# A minibinder against an Acidobacteriaceae cyclase/dehydrase

Target sequence: MAPVHETILQDSILIRSPIDRVFALSTNVELVHQTLGFKPFPASGRVSFGSRVHWKGWLFGLPQSHHTLITAFDPPHFFQDSQEAGRFAHFHHDHHFTETPEGTLLRDEVHFALPFGALGALVAKHLLEPHVQRLLRARFQLLKHVAEDPNEAWRKYT

Starting binder, 63 residues: MRRRRDDEEDEELMELLAGLMLPEDRPEFRAMVRRLKRGEENPEDVAERIRLFLRRARRRRRQ

Co-folded model of the target and the binder:
Amino acid sequence: MAPVHETILQDSILIRSPIDRVFALSTNVELVHQTLGFKPFPASGRVSFGSRVHWKGWLFGLPQSHHTLITAFDPPHFFQDSQEAGRFAHFHHDHHFTETPEGTLLRDEVHFALPFGALGALVAKHLLEPHVQRLLRARFQLLKHVAEDPNEAWRKYT
Amino acid sequence: MRRRRDDEEDEELMELLAGLMLPEDRPEFRAMVRRLKRGEENPEDVAERIRLFLRRARRRRRQ
């Protein structure tokens, strides 16, 4: 029996902004979808415990339908979104927020596996993993840009 | 045991990816995937080749 390929990705970023603001921005669907290339339904608002978002879009040119559920929610320090339905065997994304003297340290962990055999393991390792890592970094850069904006762009999303 | 299910899901993924590629690239892609499943290909080399196939298709769409 071949094992299911498990991927765990981590990244962190220091954002020079108060933890409550960083947390609020991170949960705002209208903001965070901008780096995903997927359309969220509902298209606006901030998620909280039990919120569901239906993501529709394309990945590598394939149509995707991905349903997420907020399965843990401890503001302003932590939340988790998990796949409720989609192409993964499983998927969850942990968001950790820590106050620092310089602002907020945001640390994310993404865990996923595909249900496929040898080709799926290859796709996960060599195509999907690098793509998800890039999306995570892009998400971090967007959050930092908005949160640290001298023109207070964050006000629109909080 | 879910060995047959895994093979079916790999074939479905193979065909989905092939559909994203230029028609002329599909036979080589399919043959390469089948060699990979038999352990006859280096996974990193296959991944690079798949990236090339997908890039070729994207360039045609832009032209």

The site on the cyclase/dehydrase was largely hydrophobic. A loop carrying Phe116 and Gly117 led into a helical stretch from Ala118 to Leu127, with Phe60, Gly61 and Leu62 nearby. All structures and binding effects described here were inferred by computation, and none was observed experimentally.

In the binder's helix 1, Asp10 hydrogen-bonded to the target backbone from Gly117 to Gly120, Glu9 and Leu13 lay against target Phe116, and Leu16 and Leu20 met target Leu62. Val33 and Leu36 of helix 2 covered target Leu119. From helix 3, Glu44, Val46, Ala47 and Arg51 spanned target Leu122, His126 and Leu127. Each design was made from the best one so far, called the parent sequence, and compared with it.

## The Gly117 turn and the His126 patch

My estimate from the models was that D6E left binding unchanged. Binder Asp6, early in helix 1, had only grazed target Pro115 and Gly117, and the longer glutamate grazed Phe116 instead. The charge was the same and the contact still marginal, so there was probably little to gain or lose. The parent sequence was kept.

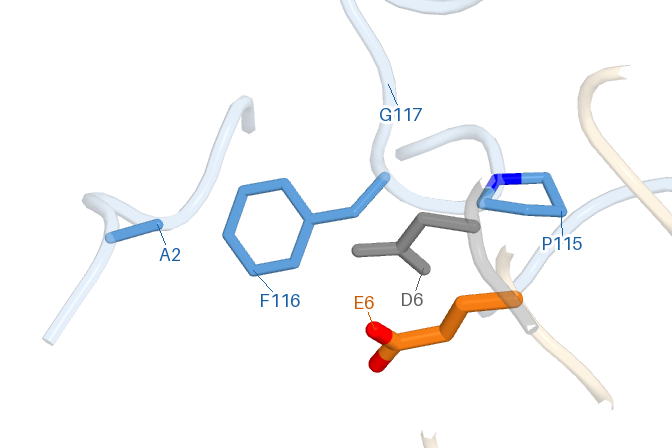
D6E near target Pro115, Phe116 and Gly117, with the old side chain in gray, the new one in orange and target residues in blue. Each close-up shows one of several predicted models, with close polar atoms joined by dashes; the text follows the consensus of the predictions, so the two can differ.

The D10H variant was assessed next, and its predicted binding was weaker than that of the parent sequence. Binder Asp10 sat where the target helix begins and backbone NH groups lack helical partners. A small carboxylate suits such a spot, accepting hydrogen bonds and complementing the helix dipole. The histidine variant could not be placed reliably, and I inferred that a bulkier, mostly neutral ring capped the helix poorly. It was discarded.

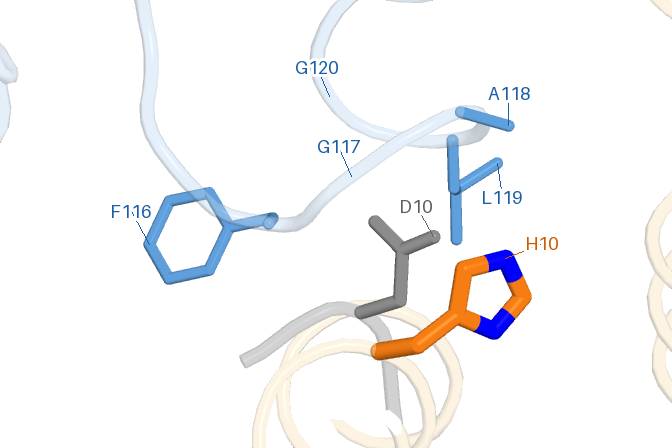
D10H beside target residues Phe116 to Gly120.

D10N+E44I+A47L rendered the binder far less potent in the prediction, and was dropped. No dependable bound structure emerged, leaving only the old contacts as a guide. Asparagine kept the shape of Asp10 without its charge. In helix 3, Glu44 had rested on target His126 and Ala47 on Leu122 and His126, where leucine may have been too large. The loss could not be assigned to any one substitution.

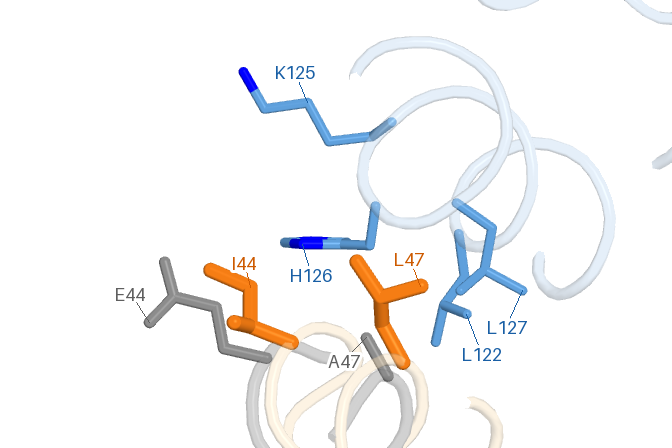
A47L and E44I near target Leu122, Lys125, His126 and Leu127, with the variant overlaid on the parent's pose.

The M14V+K37L+A47N form was predicted to grip the target far less tightly. Its placement was uncertain, and it was set aside. Binder Met14 had just brushed target Leu119, and Lys37 had no lasting contact. Asparagine at 47 would have brought a larger, polar group against target Leu122, though valine at 14, a weaker helix former than methionine, could also have contributed.

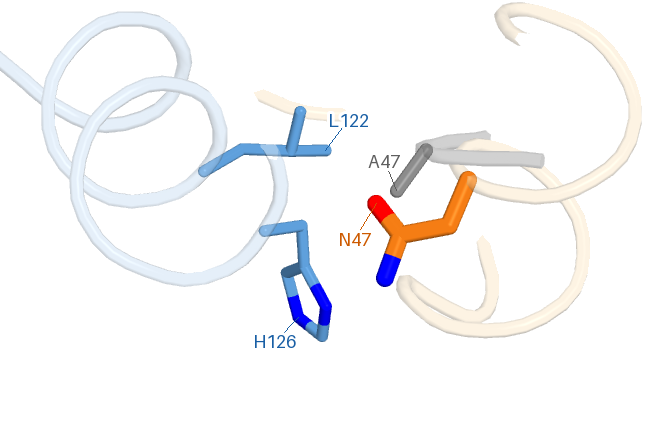
A47N near target Leu122 and His126, superimposed on the parent's pose.

## The faces around Leu119 and Leu122

For L13M+L20Y+L36R, my reading of the prediction was that binding stayed about the same. Binder Met13 kept the contacts with target Phe116 and Leu119 and also reached Val123. Tyr20 stayed on target Leu62 while trading Gly61 for Pro63, and Arg36 held Leu122 but let go of Leu119.

Elsewhere, binder Glu9 and Arg61 gained hydrogen bonds to the backbone of target Gly117 and Gly61, respectively, and Glu12 met Phe116. Asp10 lost its bond to Gly117 and its packing against Gly117 and Leu119. Gains and losses apparently cancelled, and the parent sequence stood.

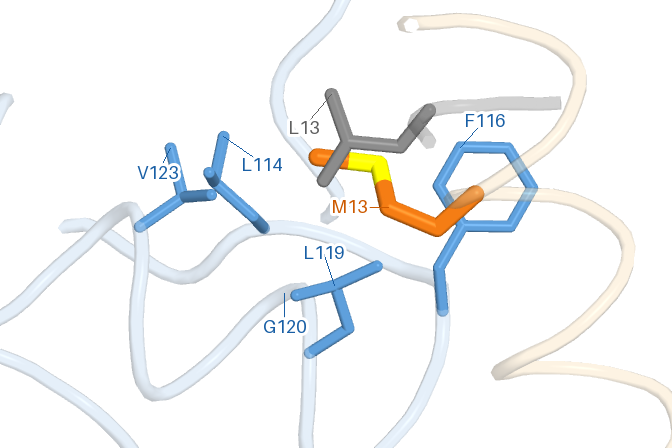
L13M among target Leu114, Phe116, Leu119, Gly120 and Val123.

With E9Y+D10M+A47L, modelled binding was weaker than that of the parent sequence. Tyrosine might have suited target Phe116, which Glu9 had touched, but the models gave no trustworthy arrangement in which to check. Methionine could not reproduce the hydrogen bonds of Asp10, and leucine again added bulk at 47. Either could have outweighed a gain at 9, and none of the substitutions was kept.

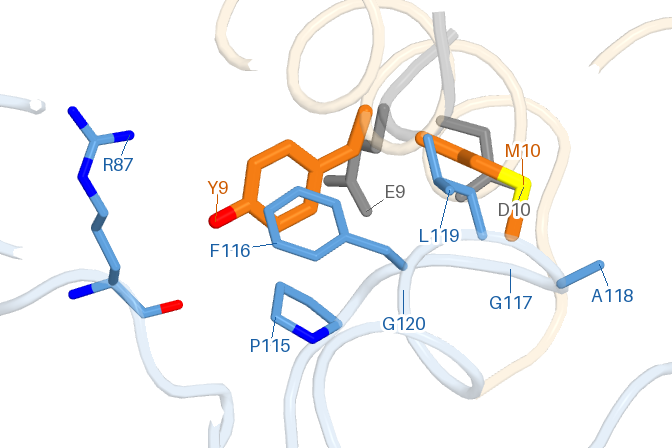
D10M and E9Y near target Arg87 and Pro115 to Gly120, with the variant placed on the parent's pose.

V33Y+E44H+A47Y made the binder much less potent by computation, with no settled binding mode. Binder Val33 had lain against target Leu119, and Glu44 and Ala47 against His126. Asp10 was intact here, so these positions evidently mattered in their own right. Rings at all of them may have held helices 2 and 3 away from the target. The design was abandoned.

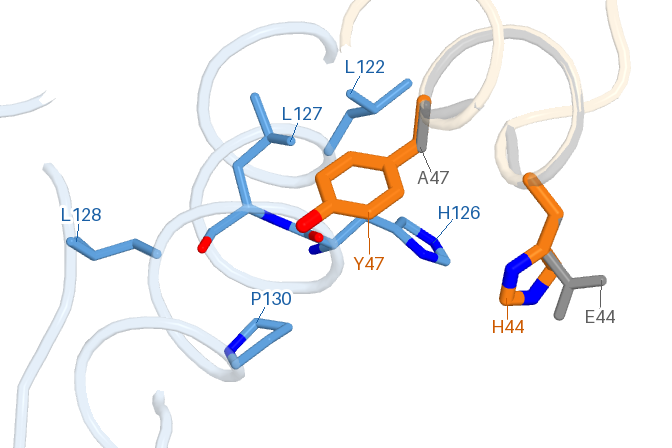
A47Y and E44H near target Leu122, His126, Leu127, Leu128 and Pro130, overlaid on the parent's pose.

## The binder's N terminus and helix 1

The M1R form was expected to hold the target about as tightly as the parent sequence, which was retained. Neither methionine nor arginine at the binder's first position made a persistent target contact, so the added charge presumably faced solvent.

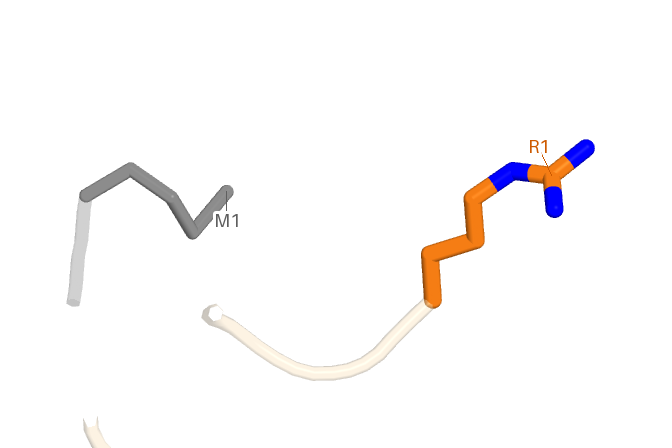
M1R, with the parent binder overlaid on the new pose and no target residue close enough to draw.

My computed estimate for E9D+L16F+K37A was that it weakened binding, and it was not adopted. Aspartate shortened the side chain that had rested on target Phe116, phenylalanine put a rigid ring where Leu16 had met target Leu62, and alanine trimmed a lysine without a regular partner. Lost reach at 9 or crowding at 16 seemed plausible, but the complex was too poorly defined to decide.

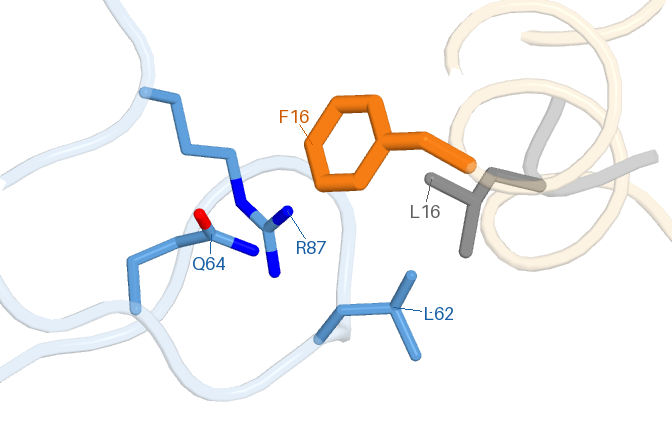
L16F near target Leu62, Gln64 and Arg87.

For the R2G variant, predicted binding was on par with that of the parent sequence. Binder position 2 had no stable target contact before or after. Glycine tends to loosen a helix, but fraying at this tip would probably matter little. The substitution was not carried forward.

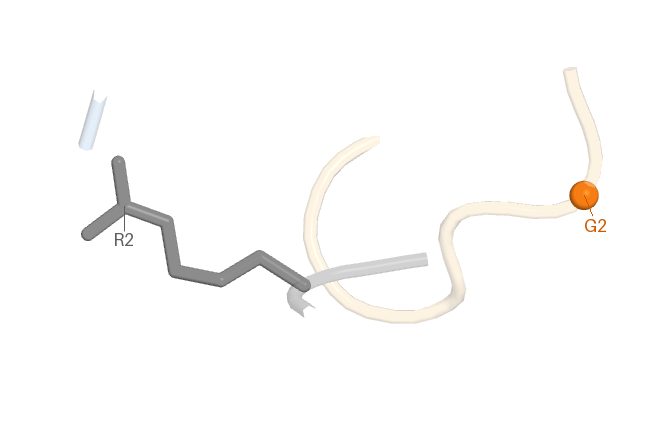
R2G, with the parent binder superimposed on the new pose and no target residue within drawing range.

L17I left the binder far less potent in the models, without a credible bound position, and was discarded. Binder Leu17 had only skimmed target Val123, so the contacts did not explain a loss this large. Isoleucine branches closer to the backbone, and one possibility was that the exact shape of leucine supported the binder's own helix packing.

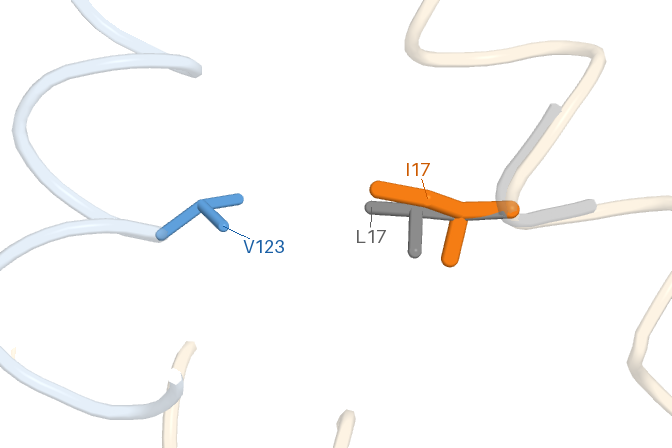
L17I beside target Val123.

The D10I+E44V+A47F form was computed to grip the target far more weakly, and was also dropped. No convincing complex was obtained. Isoleucine offered the target backbone none of the hydrogen bonds of Asp10, valine shortened the side chain beside target His126, and phenylalanine greatly enlarged Ala47. This fitted the earlier results at these positions without separating their effects.

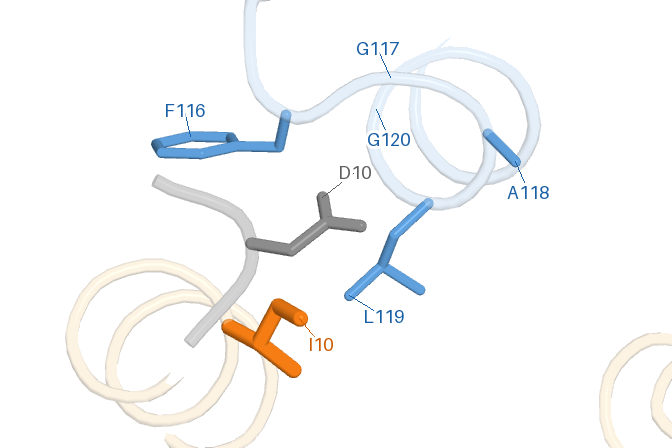
D10I beside target Phe116, Gly117, Ala118, Leu119 and Gly120.

My expectation from the models was that L16W+L17Q+K37L greatly weakened binding. The binder's position was unresolved, and the parent sequence remained. Tryptophan may have crowded target Leu62, as suspected for phenylalanine at 16. Glutamine made position 17 polar, where even isoleucine had fared badly, so this alone might have sufficed. Nothing could be concluded about Leu37, which replaced a lysine with no consistent target contact.

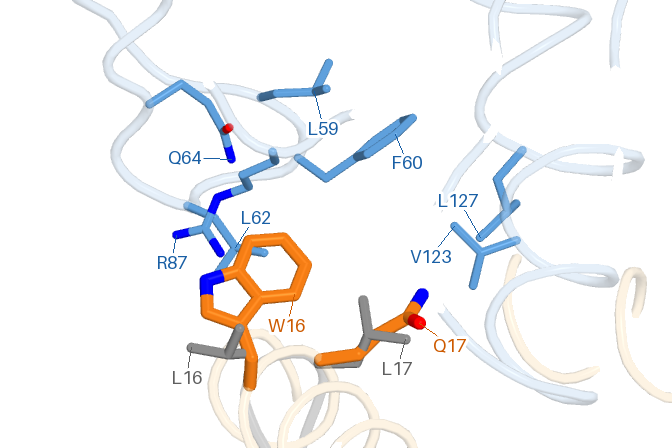
L16W and L17Q near target Phe60, Leu62, Val123 and Leu127, with the variant set on the parent's pose.

The R3I variant had computed binding level with that of the parent sequence, and was not taken further. Neither side chain engaged the target in a sustained way. As at binder positions 1 and 2, a sharp change in chemistry seemed to count for little away from the site.

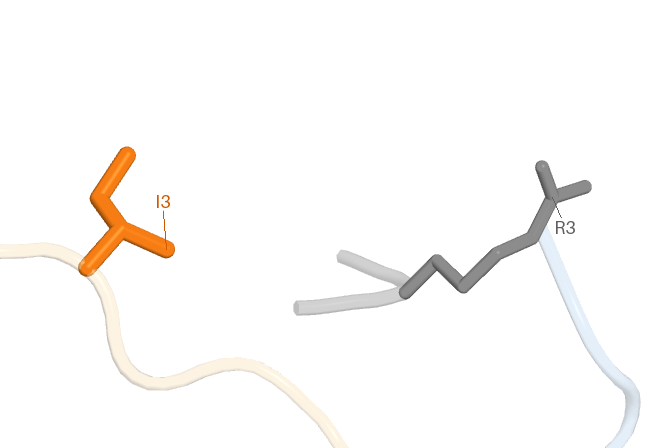
R3I, with the parent binder laid over the new pose and no target residue near enough to show.

## Around Phe116, Ala118 and Leu127

D6E+K37L+L54F rendered the binder more potent in the prediction, and became the parent sequence. Binder Glu6 now rested on target Gly117, and Leu37 in helix 2 lightly touched Ala118 and Leu119. In helix 3, Phe54 reached target Leu127, whereas Leu54 had made no lasting contact.

Since D6E alone had been neutral, the added hydrophobic coverage from 37 and 54 was the likelier source, although neither was isolated. The result also suggested that K37L had not driven the losses in earlier designs containing it.

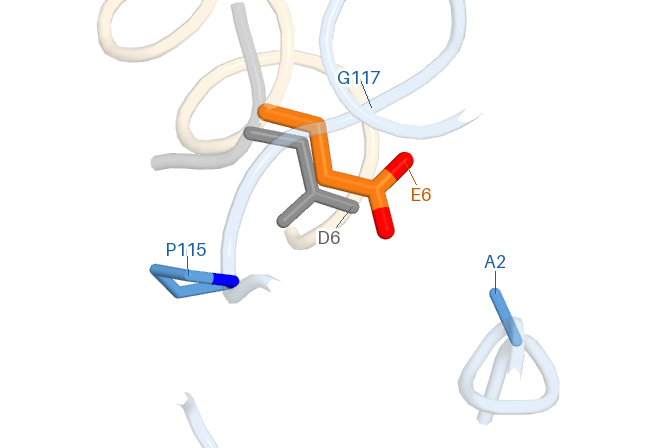
D6E near target Ala2, Pro115 and Gly117.

The L36F form was predicted to grip the target more tightly than this new parent sequence, and replaced it. Binder Leu36 had lain on target Leu119 and Leu122, while phenylalanine lay on Ala118 and Leu122. Binder Phe54 also gained target Phe60, and Ala47 lost Leu122, suggesting a small shift in seating. The gain belonged to this single substitution, probably because a broad, nonpolar ring covered this side of the target helix well.

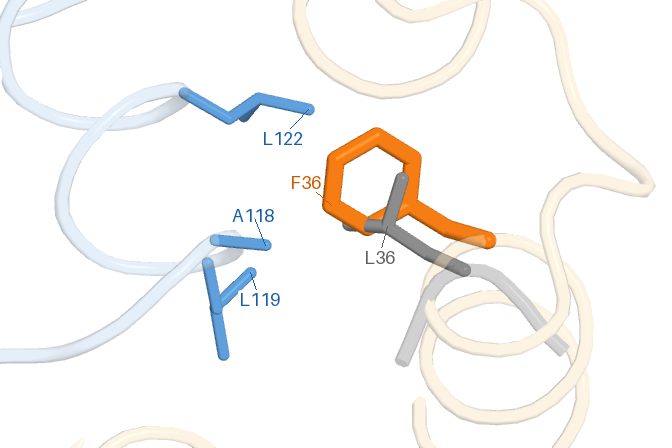
L36F against target Ala118, Leu119 and Leu122.

For L20D+F36Y+I50V, my estimate from the models was much weaker binding, with no reliable placement. Aspartate put a charge where binder Leu20 had covered target Gly61 and Leu62. Tyrosine added a hydroxyl to the ring on Ala118 and Leu122, and valine shortened Ile50, which had been resting on target Leu127. Burying the charge looked costliest, but the effects could not be separated. The parent sequence was kept.

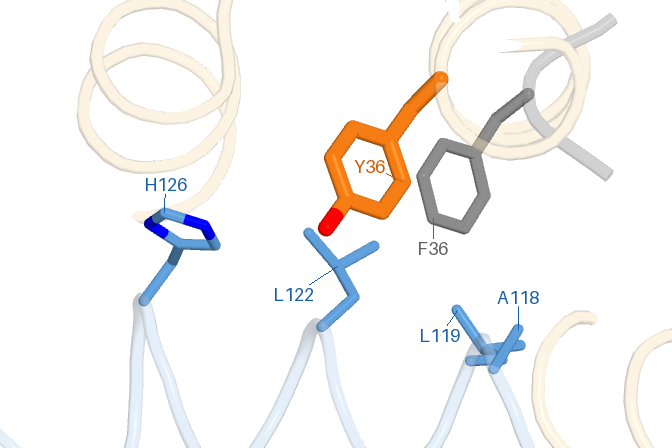
F36Y near target Ala118, Leu119, Leu122 and His126.

With E9L+L16M+F53G, predicted binding was stronger than that of the parent sequence, and all the substitutions were adopted. Binder Leu9 kept the contact with target Phe116, offering the ring a fully nonpolar partner in place of glutamate. Flexible Met16 stayed on target Leu62, and position 53 had no steady target contact as either residue. Better matching at Phe116 was a reasonable inference, but the partners were unchanged and no substitution could be credited alone.

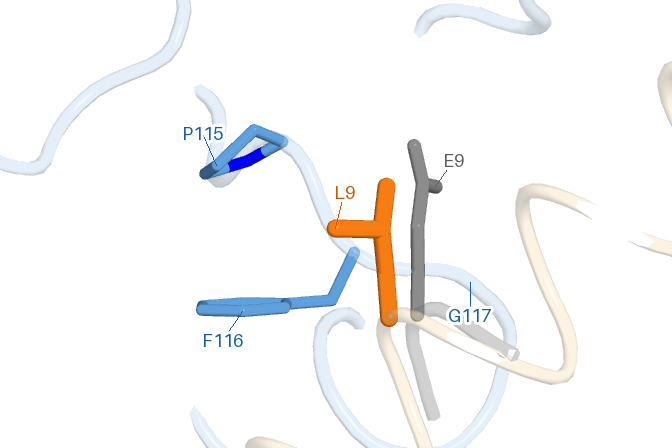
E9L near target Pro115, Phe116 and Gly117.

## The complex as a whole

The best design carried D6E+E9L+L16M+L36F+K37L+F53G+L54F. It was predicted to bind far better than the starting binder, through a confidently modelled interface.

Final sequence: MRRRREDELDEELMEMLAGLMLPEDRPEFRAMVRRFLRGEENPEDVAERIRLGFRRARRRRRQ

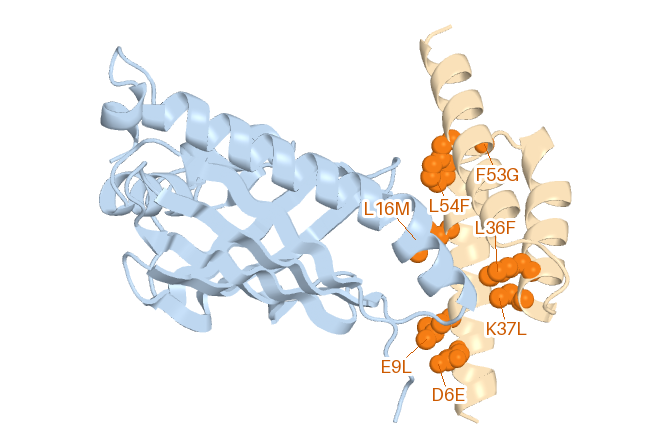
The final complex, with the target in pale blue, the binder in pale orange and the side chains that differ from the start as orange spheres.

The predictions favored a polar anchor surrounded by fitted hydrophobic side chains. The anchor was binder Asp10, capping the target backbone from Gly117 to Gly120. Leucines at binder positions 9 and 13 covered target Phe116, and Met16 and Leu20 covered Leu62. Val33, Phe36 and Val46 enclosed target Leu119 and Leu122, with the ring at 36 the only individually isolated gain. In helix 3, Glu44 and a small Ala47 met target His126, Arg51 bonded to its backbone, Ile50 and Arg51 rested on Leu127, and Phe54 reached Phe60.

The models argued against replacing binder Asp10 or Leu17, each sensitive to a single substitution. With less certainty, since these came only in combinations, they disfavored anything larger than alanine at 47, aromatic rings at 16 or 33, and a negative charge at 20. Substitutions at the first three binder positions offered no predicted benefit.